Recognition of a NifB/NifX family protein by a nanobody

The target, a NifB/NifX family molybdenum-iron cluster-binding protein from unclassified Sulfuricurvum: MLIAFASSDGVTVNQHFGWSKSFELYRITEDNAEFIKTLDSSQDAIEDEHEKLAYKISTVKEADIMYCSQIGPTASKMVLASKIYPMRSGENDRIDETIVKLQELLLGNPPPWLQRIVHTTKDKEIKCL

The starting binder, a nanobody of 123 residues: QVQLVETGGGLVQPGGSLRLSCTASGFTIDDYLMYWVRQAPGKGLEWLSEIAPLIDETSYADSVKGRFTISRDNAKNTLYLQMNSLQPDDTAVYFCAKSAQPYFTLDVRMDYWGQGTQVTVSS

Computed backbone of the complex, before any changes:
């Protein structure tokens, strides 16, 4: 599955979804994690808040999960409507530690919403099995 | 103060139906992953169903899929479980629960649940 992390430093999930200038895109499986690319979300000429959110969503559209430090309910509903799950990190959560926790959950007893993401993943490498 | 109060349990014959209600106070149910769980006599807790925060996405355990329906009324801050085609092995105390954190997180703990409501399915 594909995860976009809202990060300014490539190490921590430290950005609010609506203000993030970049997202780190990873491919995650139960036993592997691969950095794919940095998604550029730095355009700030948009004044309308709804259009600004639509722009942010378009930059992460290939992700199954968008991980950020903060997101409001309106933005969350818009992200969910694009078939992306908005997940919130704890304060100071590291990307590498977050990936390990997710992999442990996938290998153990994942909750139904996470199982659904795996079965409906946008990641063609997994879904083509 | 967070509080969850389950109501609507009772005695019903096999094949019957009940609708459980869970009224929440101290938080907004639309912001949290909300659950129904049950505990049969002498057994551990069994997860039955959940409804996602913010949208009407739902999930069910195989044991109740097609028979039970989770829903919510945000105006009343109330969660529902419609139970159809009840069987004797559905006899349990039923609890609603909330996730520890709002929205979606890797923290999958339930942090509050009510006192429960008894459902008894018997001839």
């Amino acid at each position: 599955m594909l995860i976009a992390f809202a990060s300014s430093d490539g190490v921590t999930v430290n950005q609010h979804f609506g203000w993030s200038k970049s997202f780190e895109l990873y491919r995650i499986t139960e036993d592997n994690a691969e950095f794919i690319k940095t998604l550029d979300s730095s355009q700030d000429a948009i004044e309308d808040e709804h259009e600004k959110l639509a722009y942010k969503i378009s930059t992460v559209k290939e992700a199954d999960i968008m991980y950020c430090s903060q997101i409001g309910p309106t933005a969350s509903k818009m992200v969910l409507a694009s078939k992306i799950y908005p997940m919130r990190s704890g304060e100071n959560d590291r990307i590498d530690e977050t990936i390990v926790k997710l992999q442990e959950l996938l290998l153990g007893n994942p909750p139904p919403w996470l199982q659904r993401i795996v079965h409906t993943t946008k990641d063609k490498e997994i879904k083509c099995l | 103060q967070v509080q969850l109060v389950e109501t609507g349990g009772g005695l019903v014959q096999p094949g019957g139906s009940l609708r459980l209600s869970c009224t929440a106070s101290g938080f907004t149910i639309d912001d949290y992953l909300m659950y129904w769980v049950r505990q049969a006599p002498g057994k551990g807790l069994e997860w039955l169903s959940e409804i996602a925060p913010l949208i009407d996405e739902t999930s069910y355990a195989d044991s109740v899929k097609g028979r039970f329906t989770i829903s919510r009324d945000n105006a009343k801050n109330t969660l529902y479980l419609q139970m159809n085609s009840l069987q004797p092995d559905d006899t349990a105390v039923y609890f609603c629960a909330k996730s520890a954190q709002p929205y979606f997180t890797l923290d999958v703990r339930m942090d509050y649940w009510g006192q429960g409501t008894q459902v008894t399915v018997s001839s």

The site combines target strand residues Tyr67 and Tyr85 through Arg88 with helical residues that include Leu80, Leu102, Pro112, Trp113 and Arg116. It is largely nonpolar, with several basic side chains. The binder meets it mainly through CDR2 and CDR3, the second and third of its recognition loops.

All structures and binding effects described here are predicted by computation, not measured in a laboratory. Numbering is sequential along each chain and follows no antibody scheme. Each round mutates the binder and is compared with the baseline, the best design so far.

Round 1. Thr58 to Ile, in CDR2, leaves predicted binding essentially unchanged. Thr58 makes a backbone hydrogen bond to target Arg116, whereas Ile58 has no lasting contact, so that bond appears dispensable. The starting design remains the baseline.

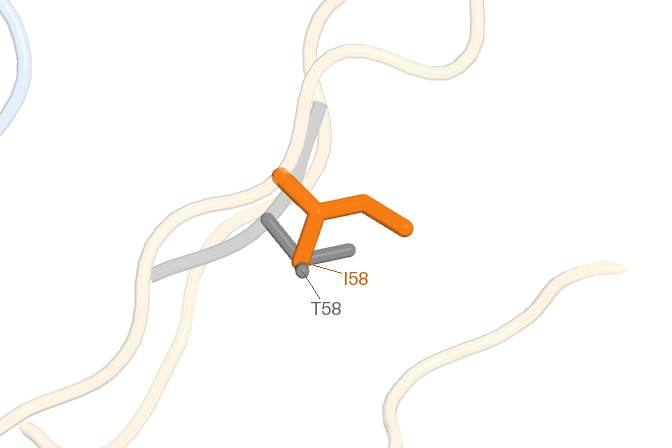
Thr58 to Ile, with the old side chain gray and the new one orange; target residues, blue in close-ups, are too distant to appear here. Throughout, dashed lines are the polar contacts of just the one model drawn; a bond that most other predictions lack is treated as absent in the text.

Round 2. Phe104 to Met, in CDR3, greatly reduces predicted binding. Phe104 lies against target Leu80, Tyr85, Pro86 and Trp113, and shares a backbone hydrogen bond with target Arg88. The mutant cannot be placed reliably, but a flexible thioether is probably a poor substitute for a flat ring among these side chains.

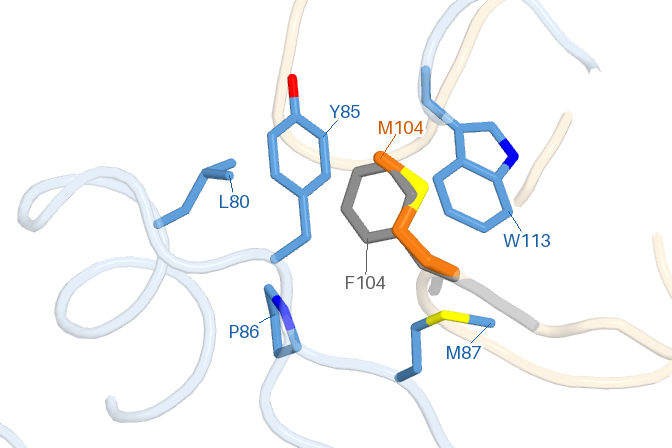
Phe104 to Met, among target Leu80, Tyr85, Pro86, Met87 and Trp113.

Round 3. With Phe104 to Ile, predicted binding is reduced. Again no dependable binding geometry emerges. Isoleucine is strongly hydrophobic but shorter and branched, which suggests that the surface around target Tyr85 and Trp113 selects for shape as well as nonpolar character.

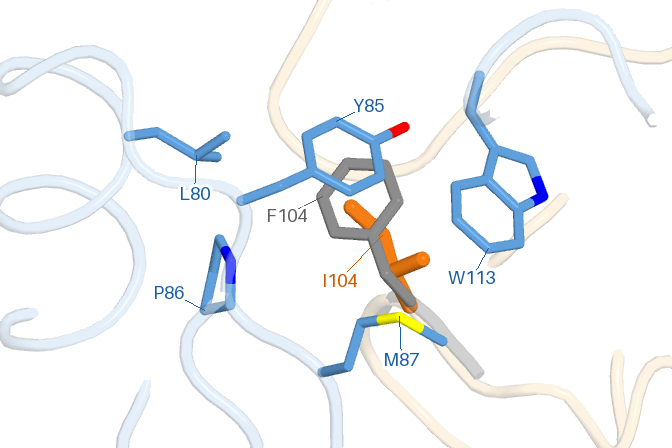
Phe104 to Ile, among target Leu80, Tyr85, Pro86, Met87 and Trp113.

Round 4. Ser59 to Asp, Tyr103 to Asp and Thr105 to Ile together reduce predicted binding sharply. In the baseline, Ser59 meets target Pro112, Tyr103 rests on target Arg88, and Thr105 only grazes the site. Losing the ring or burying new negative charges could be costly, but the mutant's contacts are uncertain and the effects cannot be separated.

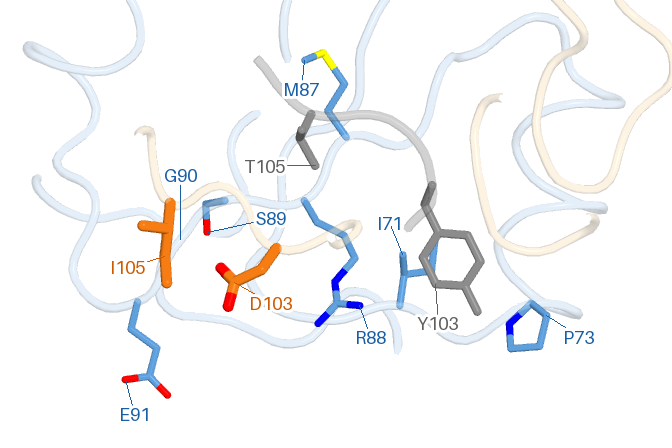
Tyr103 to Asp and Thr105 to Ile, near target Pro73, Met87, Arg88 and Glu91.

Round 5. Val108 to Tyr, in CDR3, makes no appreciable difference to predicted binding. Tyrosine keeps valine's contact with target Pro111 and also reaches target Trp113. There seems to be room for a ring here, but the added contact brings no clear benefit and valine stays.

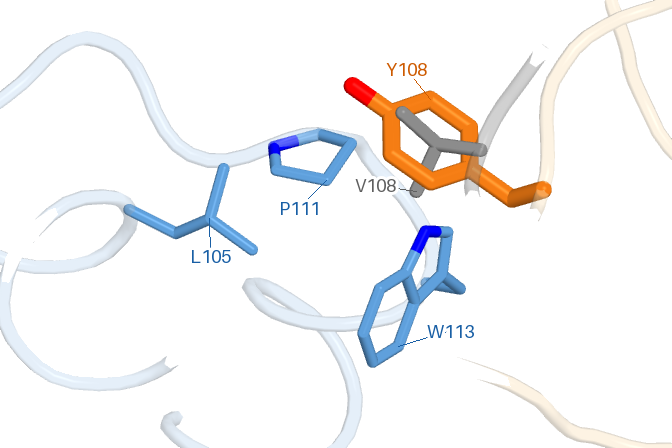
Val108 to Tyr, beside target Leu105, Pro111 and Trp113.

Round 6. Pro53 to Val, in CDR2, reduces predicted binding. The proline merely brushes target Leu80, and the mutant's placement is unresolved, so contacts do not explain the loss. Proline's restricted backbone may help position the neighboring binder residues Leu54 and Ile55.

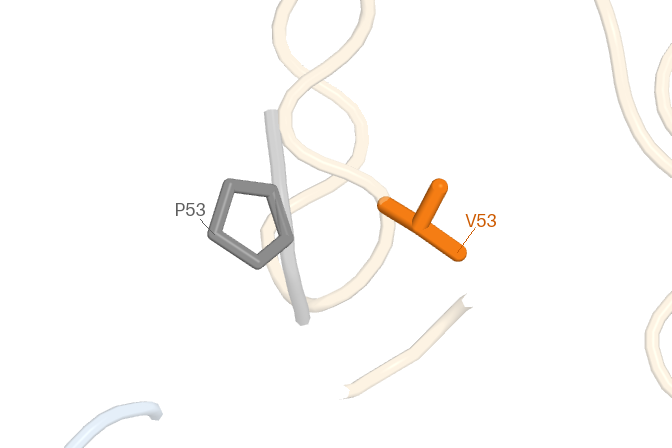
Pro53 to Val, with no target residue near enough to draw.

Round 7. After Val108 to Lys, predicted binding is reduced. Valine offers target Pro111 a nonpolar surface, while lysine brings a charge that is costly to remove from water. This is a plausible cause, although the new complex is too uncertain to show it.

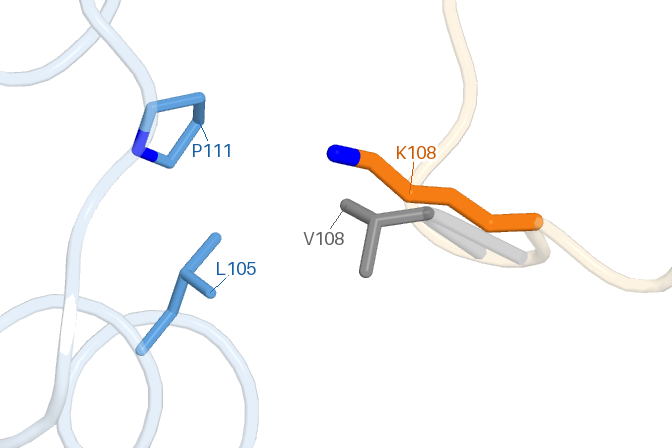
Val108 to Lys, beside target Leu105 and Pro111.

Round 8. Combining Glu57 to Ser, Thr58 to Trp and Phe104 to Trp greatly reduces predicted binding. Glu57 forms a hydrogen bond to target Tyr85 and a salt bridge to target Arg116, and short, neutral serine cannot replace that ion pair. Tryptophan may also crowd the space that Phe104 fills. With no trustworthy structure, no single mutation can be blamed.

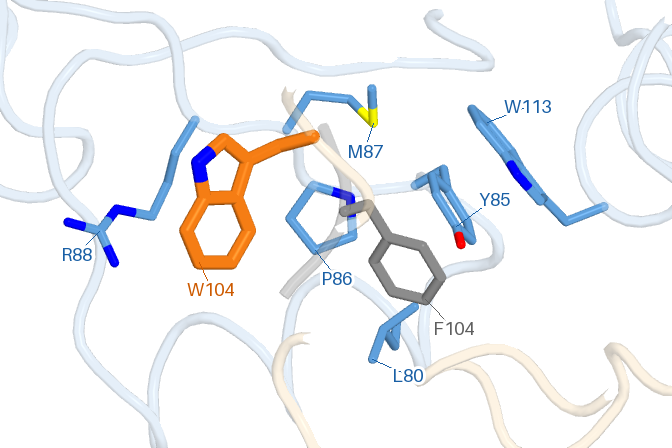
Phe104 to Trp, near target Leu80, Tyr85, Arg88 and Trp113.

Round 9. Thr58 to Gln, Ser59 to Trp and Leu106 to Trp jointly reduce predicted binding. Leu106, in CDR3, nestles among target Tyr67, Met87, Lys101 and Leu102, where an indole ring may be too bulky. That explanation is tentative, since the mutations arrive together and the mutant has no well-defined orientation.

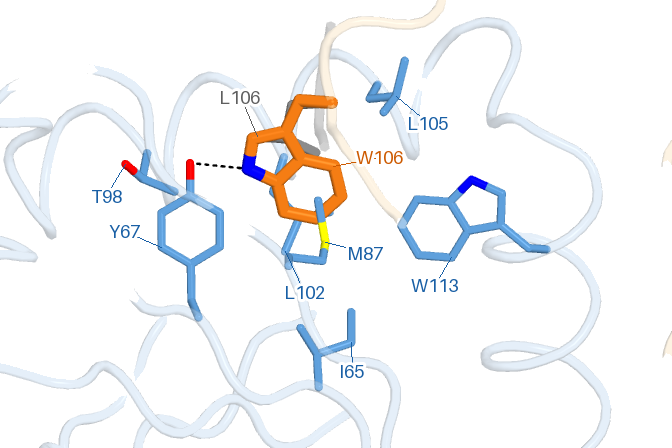
Leu106 to Trp, near target Tyr67, Met87, Leu102 and Leu105.

Round 10. Ala52 to Asp, in CDR2, reduces predicted binding. Alanine has no persistent target contact, and those of aspartate cannot be established. A carboxylate may be poorly accommodated so close to a largely nonpolar interface. The baseline is still the starting design.

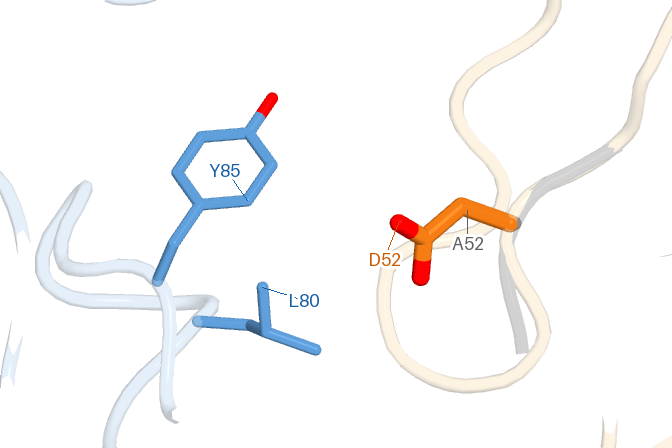
Ala52 to Asp, with target Leu80 and Tyr85.

Round 11. Thr58 to Trp, on its own, improves predicted binding. The backbone hydrogen bond to target Arg116 disappears, and the indole only skims target Pro112, but binder Leu33 now packs against that proline. Since isoleucine loses the same bond without benefit, tryptophan may act indirectly by adjusting how the binder sits. Trp58 joins the baseline.

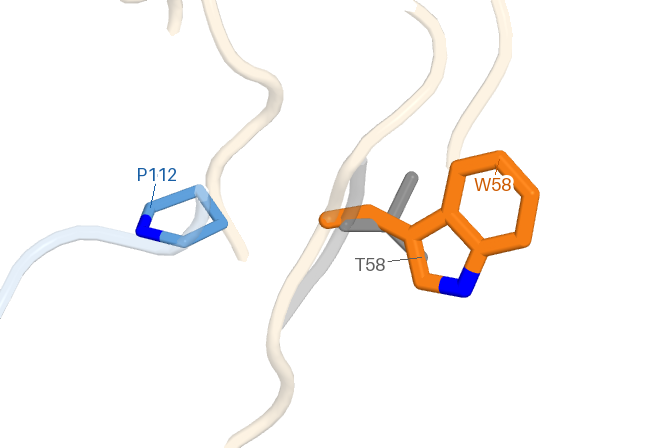
Thr58 to Trp, beside target Pro112.

Round 12. With Gln101 to Lys, in CDR3, predicted binding is improved. Neither side chain makes sustained contact with the target, so the contacts offer no explanation. An effect on loop conformation or overall charge is possible. The baseline now carries Trp58 and Lys101.

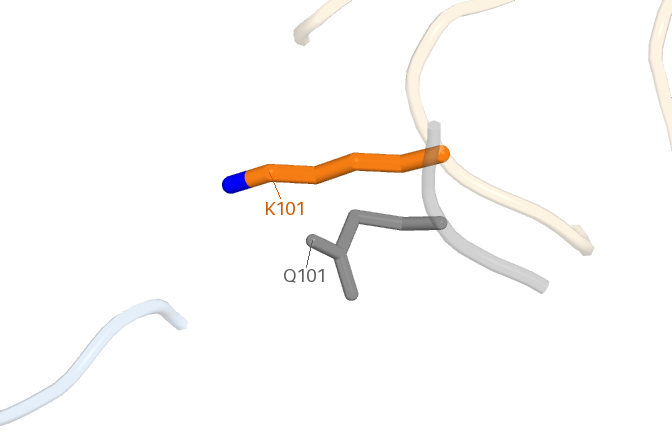
Gln101 to Lys, with no target residue near enough to draw.

Round 13. Leu33 to Phe, in CDR1, leaves predicted binding about level. The position trades target Pro111 and Pro112 for target Trp113, and the binder shifts. Its Leu54 and Ile55 gain target Lys77 and Leu80, respectively, while CDR2 gives up packing against target Tyr85 and Trp113. Gains and losses appear to cancel, and the mutation is not retained.

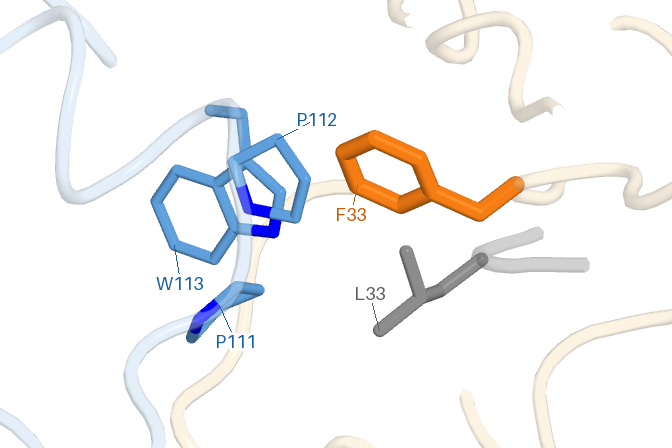
Leu33 to Phe, beside target Pro111, Pro112 and Trp113.

Round 14. Val108 to Thr greatly reduces predicted binding. Both residues touch target Leu105 and Pro111 and have nearly the same shape, but threonine replaces a methyl group with a hydroxyl. The likely cost is a polar group held against a nonpolar patch. Tyrosine, tolerated earlier, can offer its ring while carrying its hydroxyl farther out.

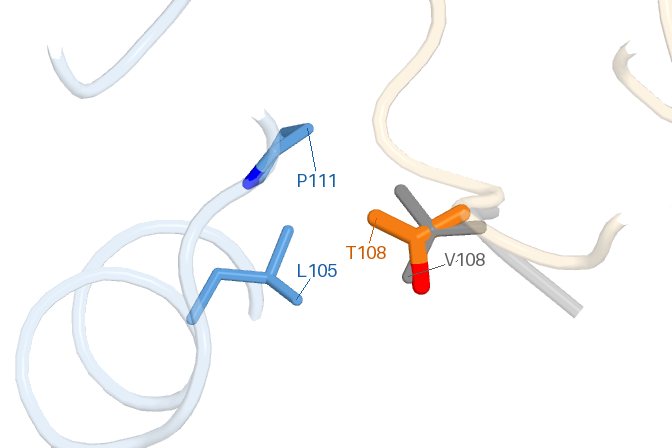
Val108 to Thr, beside target Leu105 and Pro111.

Round 15. After Ser59 to Lys, in CDR2, predicted binding is effectively unchanged. Serine lightly touches target Pro112 and Gln115. Lysine packs against both and hydrogen-bonds to target Asn109 and the backbone of target Pro110, while binder Leu33 loses target Pro111. The new bonds may do little more than replace bonds to water, and serine stays.

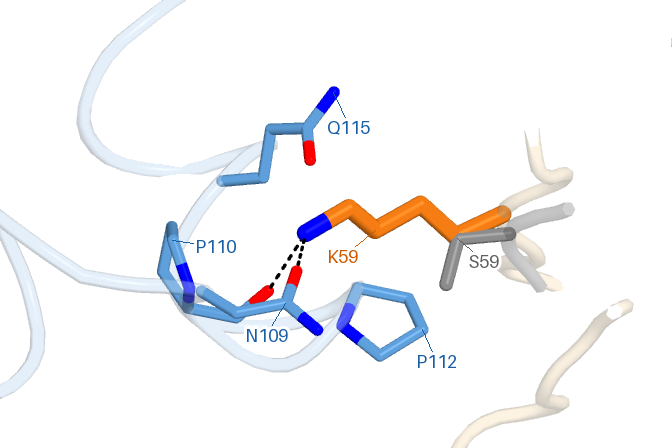
Ser59 to Lys, with target Asn109, Pro110, Pro112 and Gln115.

Round 16. Ala52 to Asp, Val108 to Thr and Met110 to Leu together bring a large reduction in predicted binding. Asp52 loses the contact with target Trp113 that alanine makes in this baseline, Thr108 keeps valine's partners, and position 110 stays off the target. The binder shifts, bringing its framework residues Leu45 and Trp47 to target Asn109. The first two mutations are each unfavorable alone and probably account for the loss.

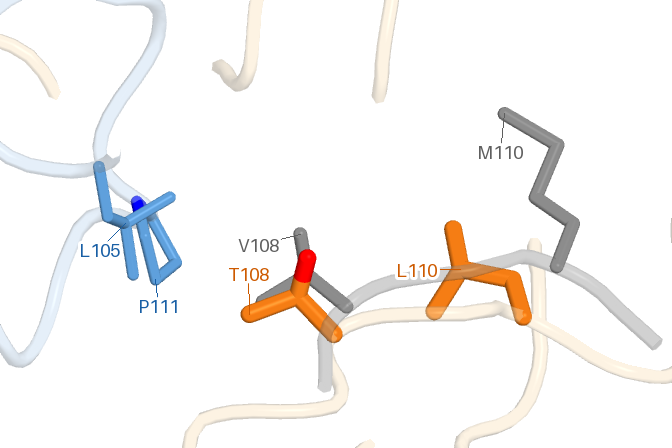
Val108 to Thr and Met110 to Leu, with target Leu105 and Pro111.

Round 17. Leu33 to Phe, Ser59 to Trp and Met110 to Leu together improve predicted binding. Phe33 again exchanges the target prolines for target Trp113, Trp59 packs against target Pro112 where serine only grazed it, and Leu110 makes no stable contact. The binder shifts, and its Glu50 also meets target Trp113. Aromatic faces suit proline and indole rings, but Phe33 alone is neutral and the others are untested singly, so the credit belongs to the combination. All three enter the baseline.

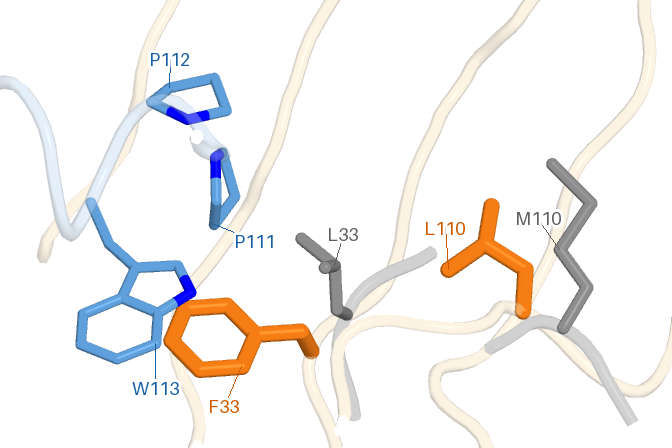
Leu33 to Phe and Met110 to Leu, with target Pro111, Pro112 and Trp113.

Round 18. Tyr35 to Lys, in CDR1, reduces predicted binding severely. Tyrosine makes only glancing contact with target Pro111 and Trp113, and lysine makes none that persists. Binder Glu50 and Glu57 lose their packing against target Trp113 and Tyr85, respectively, although binder Trp47 and Trp59 gain contacts. The tyrosine may support neighboring side chains in a way that flexible, charged lysine cannot.

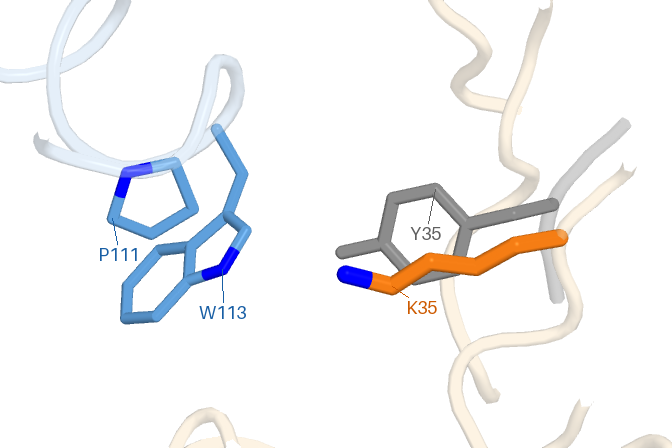
Tyr35 to Lys, near target Pro111 and Trp113.

The best design is that of round 17, with predicted binding greatly improved over the start. It carries Leu33 to Phe, Thr58 to Trp, Ser59 to Trp, Gln101 to Lys and Met110 to Leu, and its interface is modelled with confidence.

Final sequence: QVQLVETGGGLVQPGGSLRLSCTASGFTIDDYFMYWVRQAPGKGLEWLSEIAPLIDEWWYADSVKGRFTISRDNAKNTLYLQMNSLQPDDTAVYFCAKSAKPYFTLDVRLDYWGQGTQVTVSS

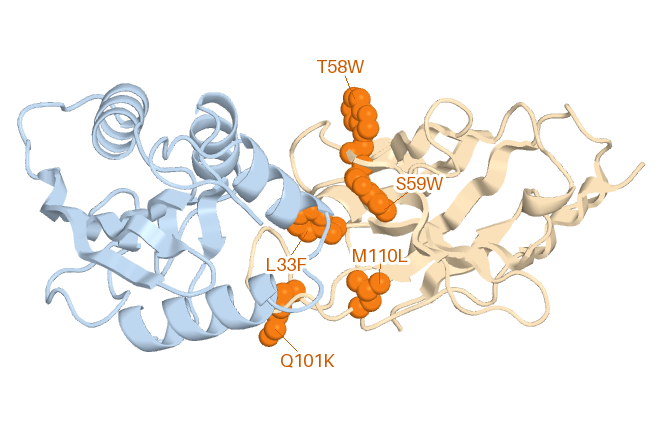
The final complex, with the target pale blue, the binder pale orange and the mutated side chains as orange spheres.

Against this target, the predictions favor a closely fitted, nonpolar CDR3. Binder Phe104 lies against target Leu80, Tyr85, Met87 and Trp113, with its backbone bonded to target Arg88. Binder Leu106 sits by target Tyr67 and Leu102, and position 108 needs a nonpolar face, such as valine's, for target Leu105 and Pro111. In CDR2, Leu54 and Ile55 cover target Leu80, while Glu50 and Glu57 pair with target Arg116, though none of these four is tested alone.

The predictions also favor Trp58, Lys101 and, in combination with Leu110, aromatic rings at binder positions 33 and 59 facing target Trp113 and Pro112. They disfavor methionine or isoleucine at 104, threonine or lysine at 108, aspartate at 52, valine at 53 and lysine at 35. Even binder residues that scarcely meet the target can be worth preserving, and extra contacts alone do not ensure better predicted binding.